The starting design was a nanobody of 119 residues, modelled against a nucleotidyltransferase domain-containing protein from the TACK group of archaea.

Target, possibly one domain of the protein: MRGYLDGLLRKLRSVDPHVEVYLIGSYARGDWLRDSDIDLIIISKAFKGLDLGKRYRLVKELAGAGFGLDLLTYTPEEFKKMKKGSIIIQDALEYAIRLC

Starting nanobody: QVQLVESGGGLVQAGGSLRLSCTASGRTLSTFAVAWFRQAPGKEREFLATVIISSGNAYYMDSVKGRFTISRDKGKNTVYLQMDSLKPEDTAVYYCTAVDLDSDDPPYWGQGTQVTVSS

A model of the two together, with the target as the first chain:
Amino acid sequence: MRGYLDGLLRKLRSVDPHVEVYLIGSYARGDWLRDSDIDLIIISKAFKGLDLGKRYRLVKELAGAGFGLDLLTYTPEEFKKMKKGSIIIQDALEYAIRLC
Amino acid sequence: QVQLVESGGGLVQAGGSLRLSCTASGRTLSTFAVAWFRQAPGKEREFLATVIISSGNAYYMDSVKGRFTISRDKGKNTVYLQMDSLKPEDTAVYYCTAVDLDSDDPPYWGQGTQVTVSS
Repeated sequence: MRGYLDGLLRKLRSVDPHVEVYLIGSYARGDWLRDSDIDLIIISKAFKGLDLGKRYRLVKELAGAGFGLDLLTYTPEEFKKMKKGSIIIQDALEYAIRLC
Repeated sequence: QVQLVESGGGLVQAGGSLRLSCTASGRTLSTFAVAWFRQAPGKEREFLATVIISSGNAYYMDSVKGRFTISRDKGKNTVYLQMDSLKPEDTAVYYCTAVDLDSDDPPYWGQGTQVTVSS
């Protein structure tokens, strides 16, 4: 898992050197199952103008095969709003691990 | 090793068009993602668009969506940026970058090509 995430972080930074990535969910809590998806919050200016389907596809294409990904993708502006107004995001961030 | 050479820059009047090329040598780009950035004097480098060479899927920033088109020619190992409806604010040095999605190599960068849009 760590080598896969490190590779993804490098590819994301090649598109946006200021990208922020948080690990959340079962992998962040340490209670993952063998086939659990990796749950990530990804914040990038490069998502501006992309709908959610295109954001997912871009990240998956950069990441390649290896793990299933469950992605919450935001521009920085969208994330500011979500931090203030979303209990789901607030709960996820309680035990999130910042990867970059 | 991959070497990237940008070409196609120049002087154009506002409303005009240019096509930039980014040609790779050393290796084929088949496993790469290729992106275009630009940098105007005194400003930070700005991401514009990227294409995943294997799929051909392209992704654009809002600032250029609808005006710029990124495309690939796998046979020529080349990525293009078609720039239409150019504005003076598009004046910048344009760089291509390539990252191998199957390796740990850092991204490769071209040296850039100047685009100047006159009013």

Residues are numbered sequentially along each chain, not by an antibody scheme. All structures were computed, and every verdict on binding comes from a predicted score for the interface, not from measurement.

In the binder's CDR2, Ile52, Ser55, Asn57 and Tyr59 converged on target Glu61, with Tyr59 also lying against target Leu50, Lys54, Arg57 and Leu58. CDR3 ran along the helix bearing target Arg10, Lys11 and Ser14. From the framework, Phe37, Phe47 and Met61 covered the patch around target Val15 and Ala46, while Asp62 and Lys65 met the loop at target Gly49. Mutations below are always in the binder.

## Design 1: T50I+Y59E

With T50I+Y59E in CDR2, predicted binding was much weaker than for the start, and the model could not place the nanobody reliably. Thr50 had only grazed target Leu58, but Tyr59 had supplied broad packing and hydrogen bonds to target Arg57 and Glu61. Glutamate removes the ring and brings negative charge near Glu61, a plausible cause. The start remained the running best.

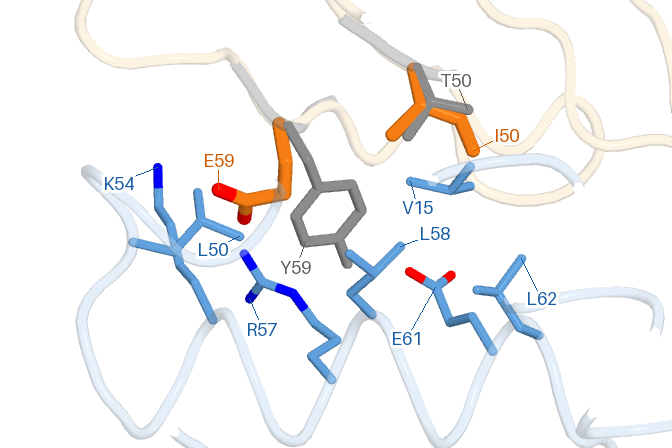
Y59E and T50I are laid onto the earlier pose near target Leu58 and Glu61, with old side chains gray, new ones orange and target residues blue. Dashes in these pictures mark polar contacts in a single prediction; some don't hold up in repeat predictions, and the text doesn't count them.

## Design 2: V99L+L101W

The CDR3 pair V99L+L101W was far inferior to the start by the score and was dropped. Val99 had rested against target Ser14, and Leu101 against target Lys11 and Leu62, with its backbone hydrogen-bonded to Lys11. No dependable pose emerged. Both replacements are larger and may have crowded the loop away from the helix.

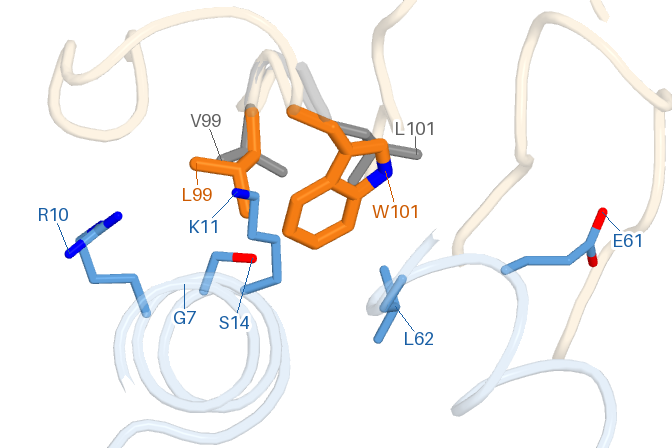
L101W and V99L are overlaid on the earlier pose beside target Lys11, Ser14 and Leu62.

## Design 3: Y59W+L101Y

Y59W+L101Y made the nanobody much less likely to bind, by the model, and the start was retained. Tryptophan keeps an aromatic ring at position 59 but lacks the hydroxyl suited to target Arg57 and Glu61. Tyrosine adds bulk where Leu101 met target Leu62. The placement was uncertain, and either mutation could have been responsible.

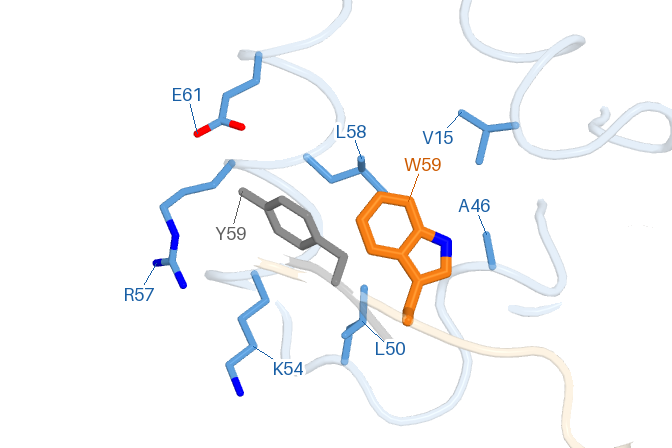
Y59W is shown with target Leu50, Lys54, Arg57, Leu58 and Glu61.

## Design 4: T50V+S103I

T50V+S103I was superior to the start by the score and became the running best. In CDR2, Val50 brushed target Leu58 as threonine had, with a methyl replacing the hydroxyl, which may suit a nonpolar neighbor. In CDR3, Ser103 had made a backbone hydrogen bond to target Lys11, whereas Ile103 had no consistent contact. The contacts did not explain the gain.

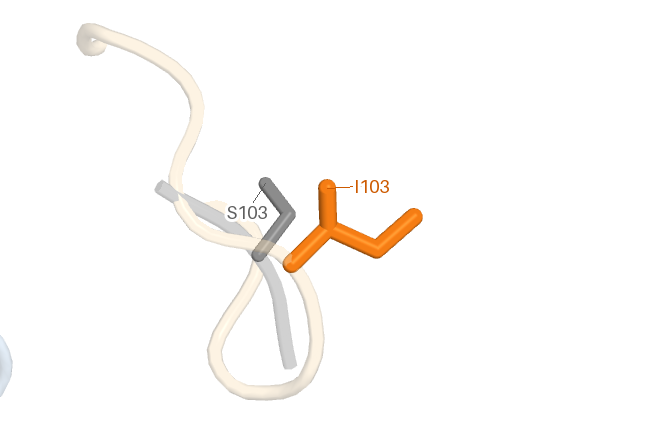
S103I is shown with no target residue near enough to draw.

## Design 5: D100G+I103L

Adding D100G+I103L to design 4 was predicted to be very harmful, and neither mutation was kept. In CDR3, Asp100 had only skimmed target Lys11, and Ile103 had no regular partner, yet the variant could not be positioned with confidence. Lost contacts offered little explanation, although glycine may have loosened the loop.

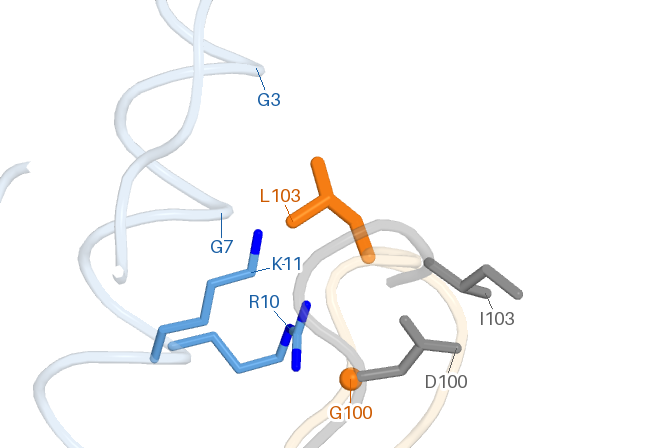
I103L and D100G are laid onto the earlier pose near target Arg10 and Lys11.

## Design 6: N57Y+V99F

Predicted binding fell sharply with N57Y+V99F, leaving design 4 as the running best. Asn57 had lain against target Glu61 and hydrogen-bonded to it, while Val99 had lightly touched target Lys11 and Ser14. The variant had no trustworthy pose. An aromatic ring may have been too large at either site, and tyrosine could not easily reproduce the short reach of asparagine.

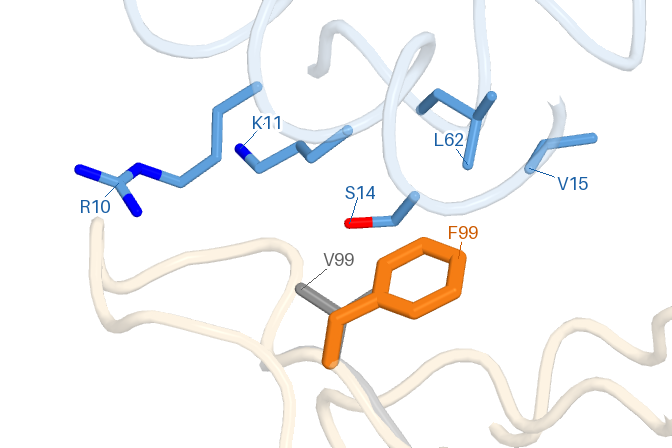
V99F is shown near target Lys11, Ser14 and Val15.

## Design 7: T31N+P107Q

T31N+P107Q gave stronger predicted binding than design 4 and became the running best. Position 31, in CDR1, made no lasting target contact before or after. In CDR3, Gln107 stayed against target Ser14, as proline had, and added a hydrogen bond to its backbone. A glutamine amide can donate such a bond and proline cannot, which plausibly explains the gain, although the mutations were not separated.

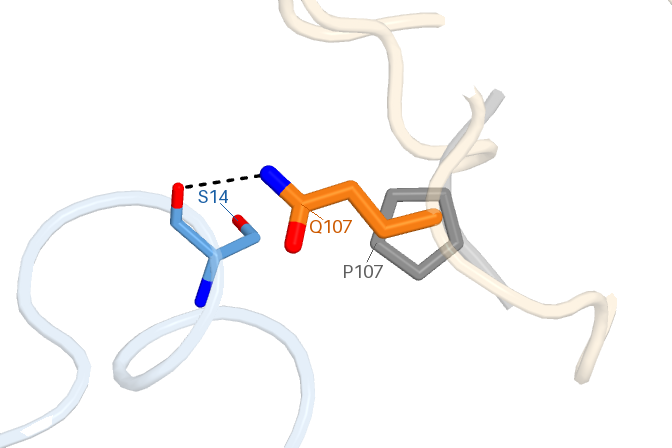
P107Q is shown next to target Ser14.

## Design 8: Y59F+L101K

The model rated Y59F+L101K far less likely to bind than design 7, which stayed in place. Phenylalanine keeps the ring of Tyr59 but loses the hydroxyl available to target Arg57 and Glu61. Lysine at position 101 brings positive charge toward target Lys11 and nonpolar Leu62. With the pose unresolved and both changes suspect, the value of the hydroxyl alone remained unknown.

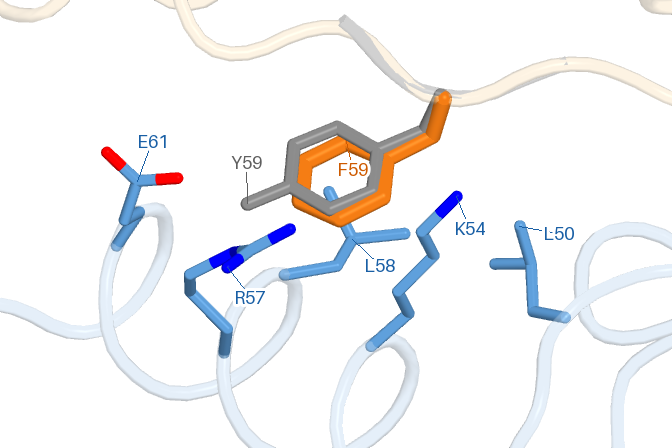
Y59F is overlaid on the earlier pose among target Lys54, Arg57, Leu58 and Glu61.

## Design 9: V50I+L101V

V50I+L101V was inferior to design 7 by the score and was not adopted. Ile50 made glancing contact with target Val15 and Leu62 as well as Leu58. Val101 preserved the backbone hydrogen bond to target Lys11 and the contact with Leu62, but no longer packed against Lys11. The shorter side chain may have left that surface uncovered, though a cost from Ile50 could not be excluded.

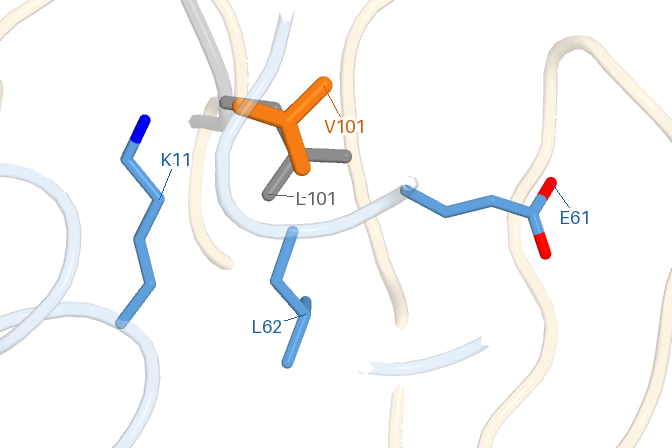
L101V is shown with target Lys11, Glu61 and Leu62.

## Design 10: S55H+D104G

S55H+D104G was predicted to be strongly harmful relative to design 7 and was discarded. Ser55 had hydrogen-bonded to target Glu61, and Asp104, in CDR3, had formed a salt bridge with target Arg10. No reliable complex was obtained. Glycine cannot make that bridge, and histidine may not fit where the small serine did.

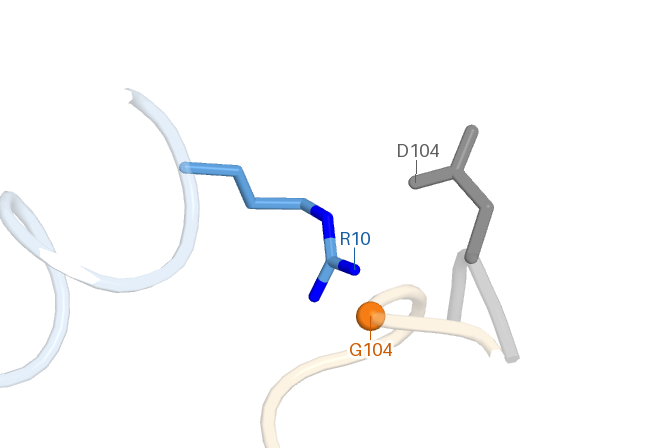
D104G is laid onto the earlier pose beside target Arg10.

## Design 11: N57S+L101F

For N57S+L101F, predicted binding was far weaker than for the running best, still design 7. Serine can form hydrogen bonds but may be too short to reach target Glu61 as Asn57 did. Phenylalanine is nonpolar like Leu101, but its rigid ring may fit poorly against target Lys11 and Leu62. The model settled on no clear pose, so both explanations were tentative.

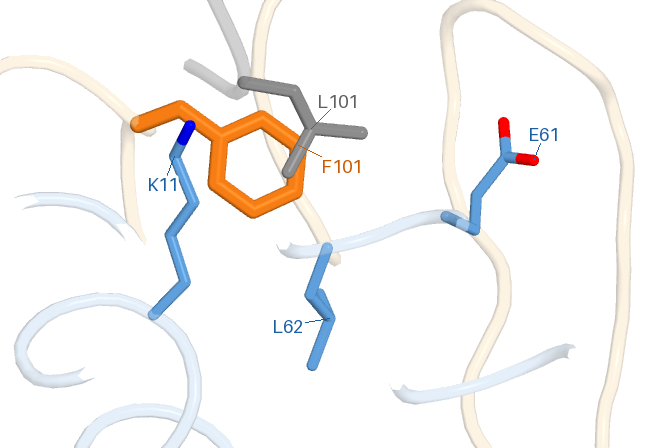
L101F is shown near target Lys11, Glu61 and Leu62.

## Design 12: S55E+V99Q

By the score, S55E+V99Q was greatly inferior to design 7 and was set aside. S55E replaced a hydrogen-bond donor to target Glu61 with a carboxylate that would be expected to repel it. V99Q put a longer, polar side chain where valine had nestled against target Ser14. Either could account for the failure to find a credible binding position.

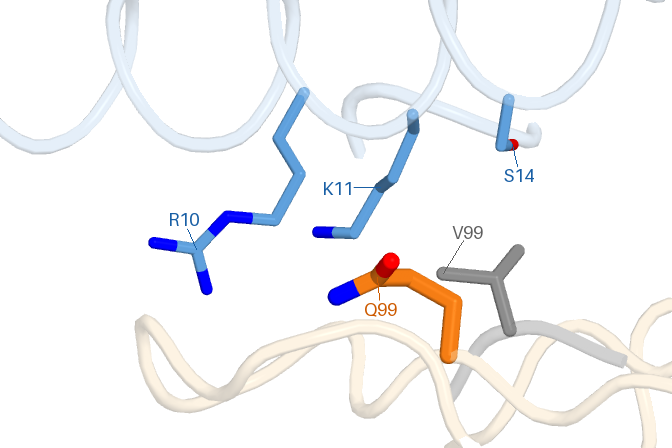
V99Q is shown beside target Arg10, Lys11 and Ser14.

## Design 13: D100Y+I103W

D100Y+I103W left the nanobody much less likely to bind, by the model, and design 7 was kept. Tyr100 grazed target Arg10 and Lys11 just as aspartate had. Trp103 retained a backbone hydrogen bond to Arg10 that Ile103 made in design 7, and framework Glu44 gained a hydrogen bond to target His18. These contacts did not account for the drop, though losing negative charge near two basic residues may have mattered.

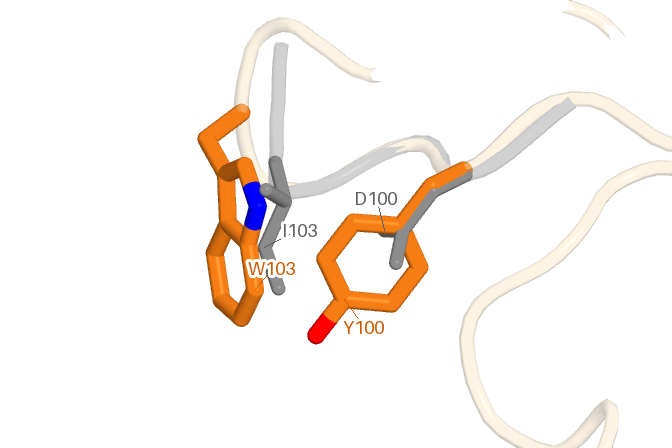
D100Y and I103W are shown with no target residue within drawing distance.

## Design 14: D100E+L101Y

D100E+L101Y was predicted to be very harmful, so design 7 remained the running best. Glutamate preserved the charge near target Arg10 and Lys11, while tyrosine replaced the leucine lying against target Lys11 and Leu62. The pose was again uncertain. L101Y had also appeared in design 3, making its ring the likelier cause, without isolating it.

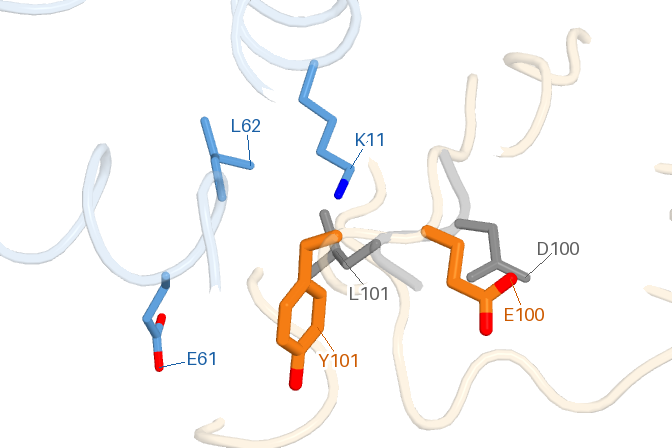
L101Y and D100E are shown with target Lys11, Glu61 and Leu62.

## Design 15: Y59H+D104Y

Predicted binding was much weaker with Y59H+D104Y than with design 7, and the pair was rejected. Histidine is shorter and more polar than Tyr59 and probably could not both cover target Leu50 and Leu58 and bond to Arg57 and Glu61. Tyrosine at position 104 removed the charge that paired with target Arg10. The model offered no firm placement.

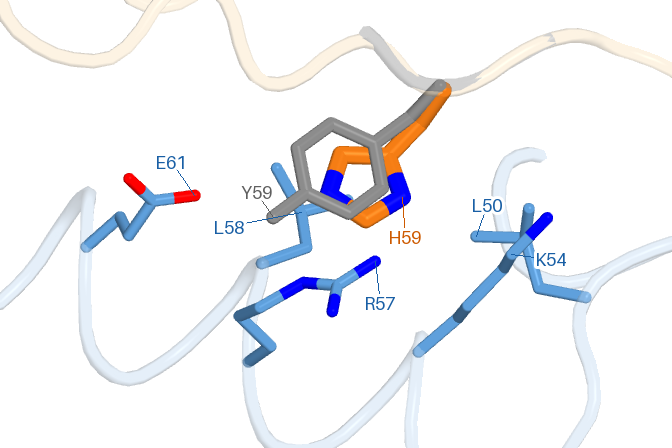
Y59H is overlaid on the earlier pose near target Leu50, Arg57, Leu58 and Glu61.

## Design 16: I52R+V99Q

I52R+V99Q proved far inferior by the score, and design 7 stood. Ile52, in CDR2, had leaned against target Glu61. Arginine could in principle pair with that carboxylate, but no convincing pose resulted. Because V99Q, facing target Ser14, was shared with design 12, it may have masked any benefit, or arginine may itself have been too long.

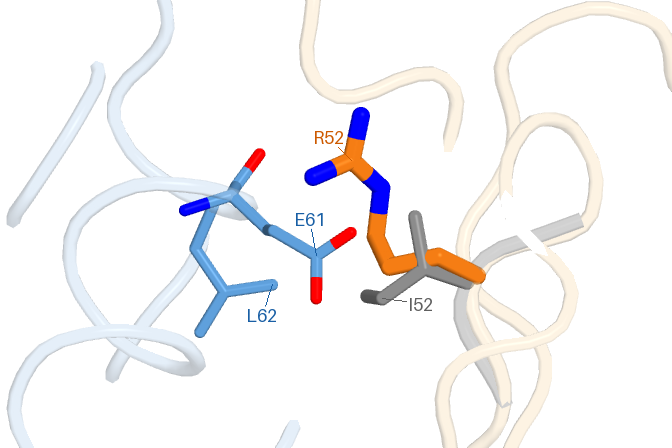
I52R is laid onto the earlier pose beside target Glu61 and Leu62.

## Design 17: Y59I+D105Y

With Y59I+D105Y, the model judged binding much less likely than for design 7, and neither mutation was carried forward. Isoleucine keeps nonpolar character at position 59, but its side chain cannot hydrogen-bond to target Arg57 or Glu61. Asp105, in CDR3, had bonded to target Arg10 through its backbone, and tyrosine may have disturbed the loop or its attraction to that arginine. The binding position was poorly defined.

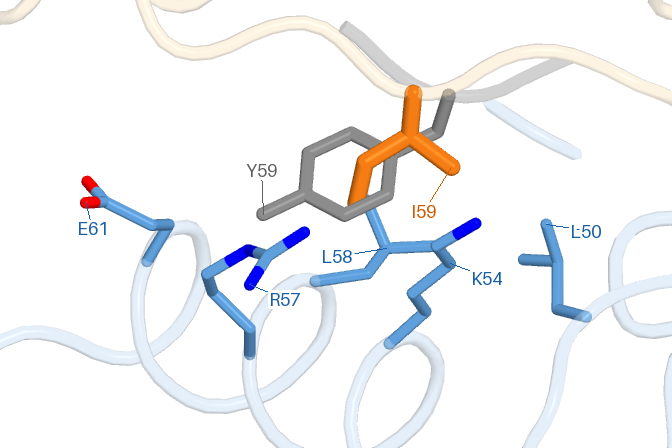
Y59I is shown among target Leu50, Lys54, Arg57, Leu58 and Glu61.

## The resulting design and the target's preferences

Design 7, carrying T31N+T50V+S103I+P107Q, was the best overall. It was far superior to the start by the score, although its predicted interface was only moderately confident.

Final nanobody: QVQLVESGGGLVQAGGSLRLSCTASGRTLSNFAVAWFRQAPGKEREFLAVVIISSGNAYYMDSVKGRFTISRDKGKNTVYLQMDSLKPEDTAVYYCTAVDLDIDDPQYWGQGTQVTVSS

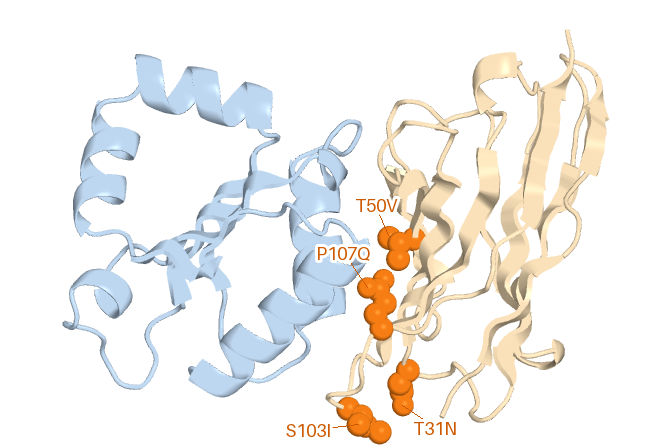
The whole final complex is shown with the target pale blue, the binder pale orange and side chains that differ from the start as orange spheres.

Mutations always came in pairs, so preferences at single positions are inferences. In CDR2, the predictions favored Tyr59, whose ring and hydroxyl suit the mixed surface of target Leu50, Lys54, Arg57, Leu58 and Glu61. They also favored compact hydrogen-bond donors, Ser55 and Asn57, at target Glu61, with Ile52 alongside and a small nonpolar Val50 near target Leu58. The framework contacts, including Phe37 and Phe47 against target Val15, persisted but were never varied.

In CDR3, the predictions favored aliphatic side chains of the original size, with Val99 at target Ser14 and Leu101 at target Lys11 and Leu62. Target Arg10 was best served by the negative charge of Asp104 and backbone hydrogen bonds from Ile103 and Asp105, while the Gln107 amide suited the backbone of target Ser14. The predictions argued against replacing Tyr59, enlarging positions 99 or 101, placing acidic side chains near target Glu61, and removing the aspartates around target Arg10 and Lys11.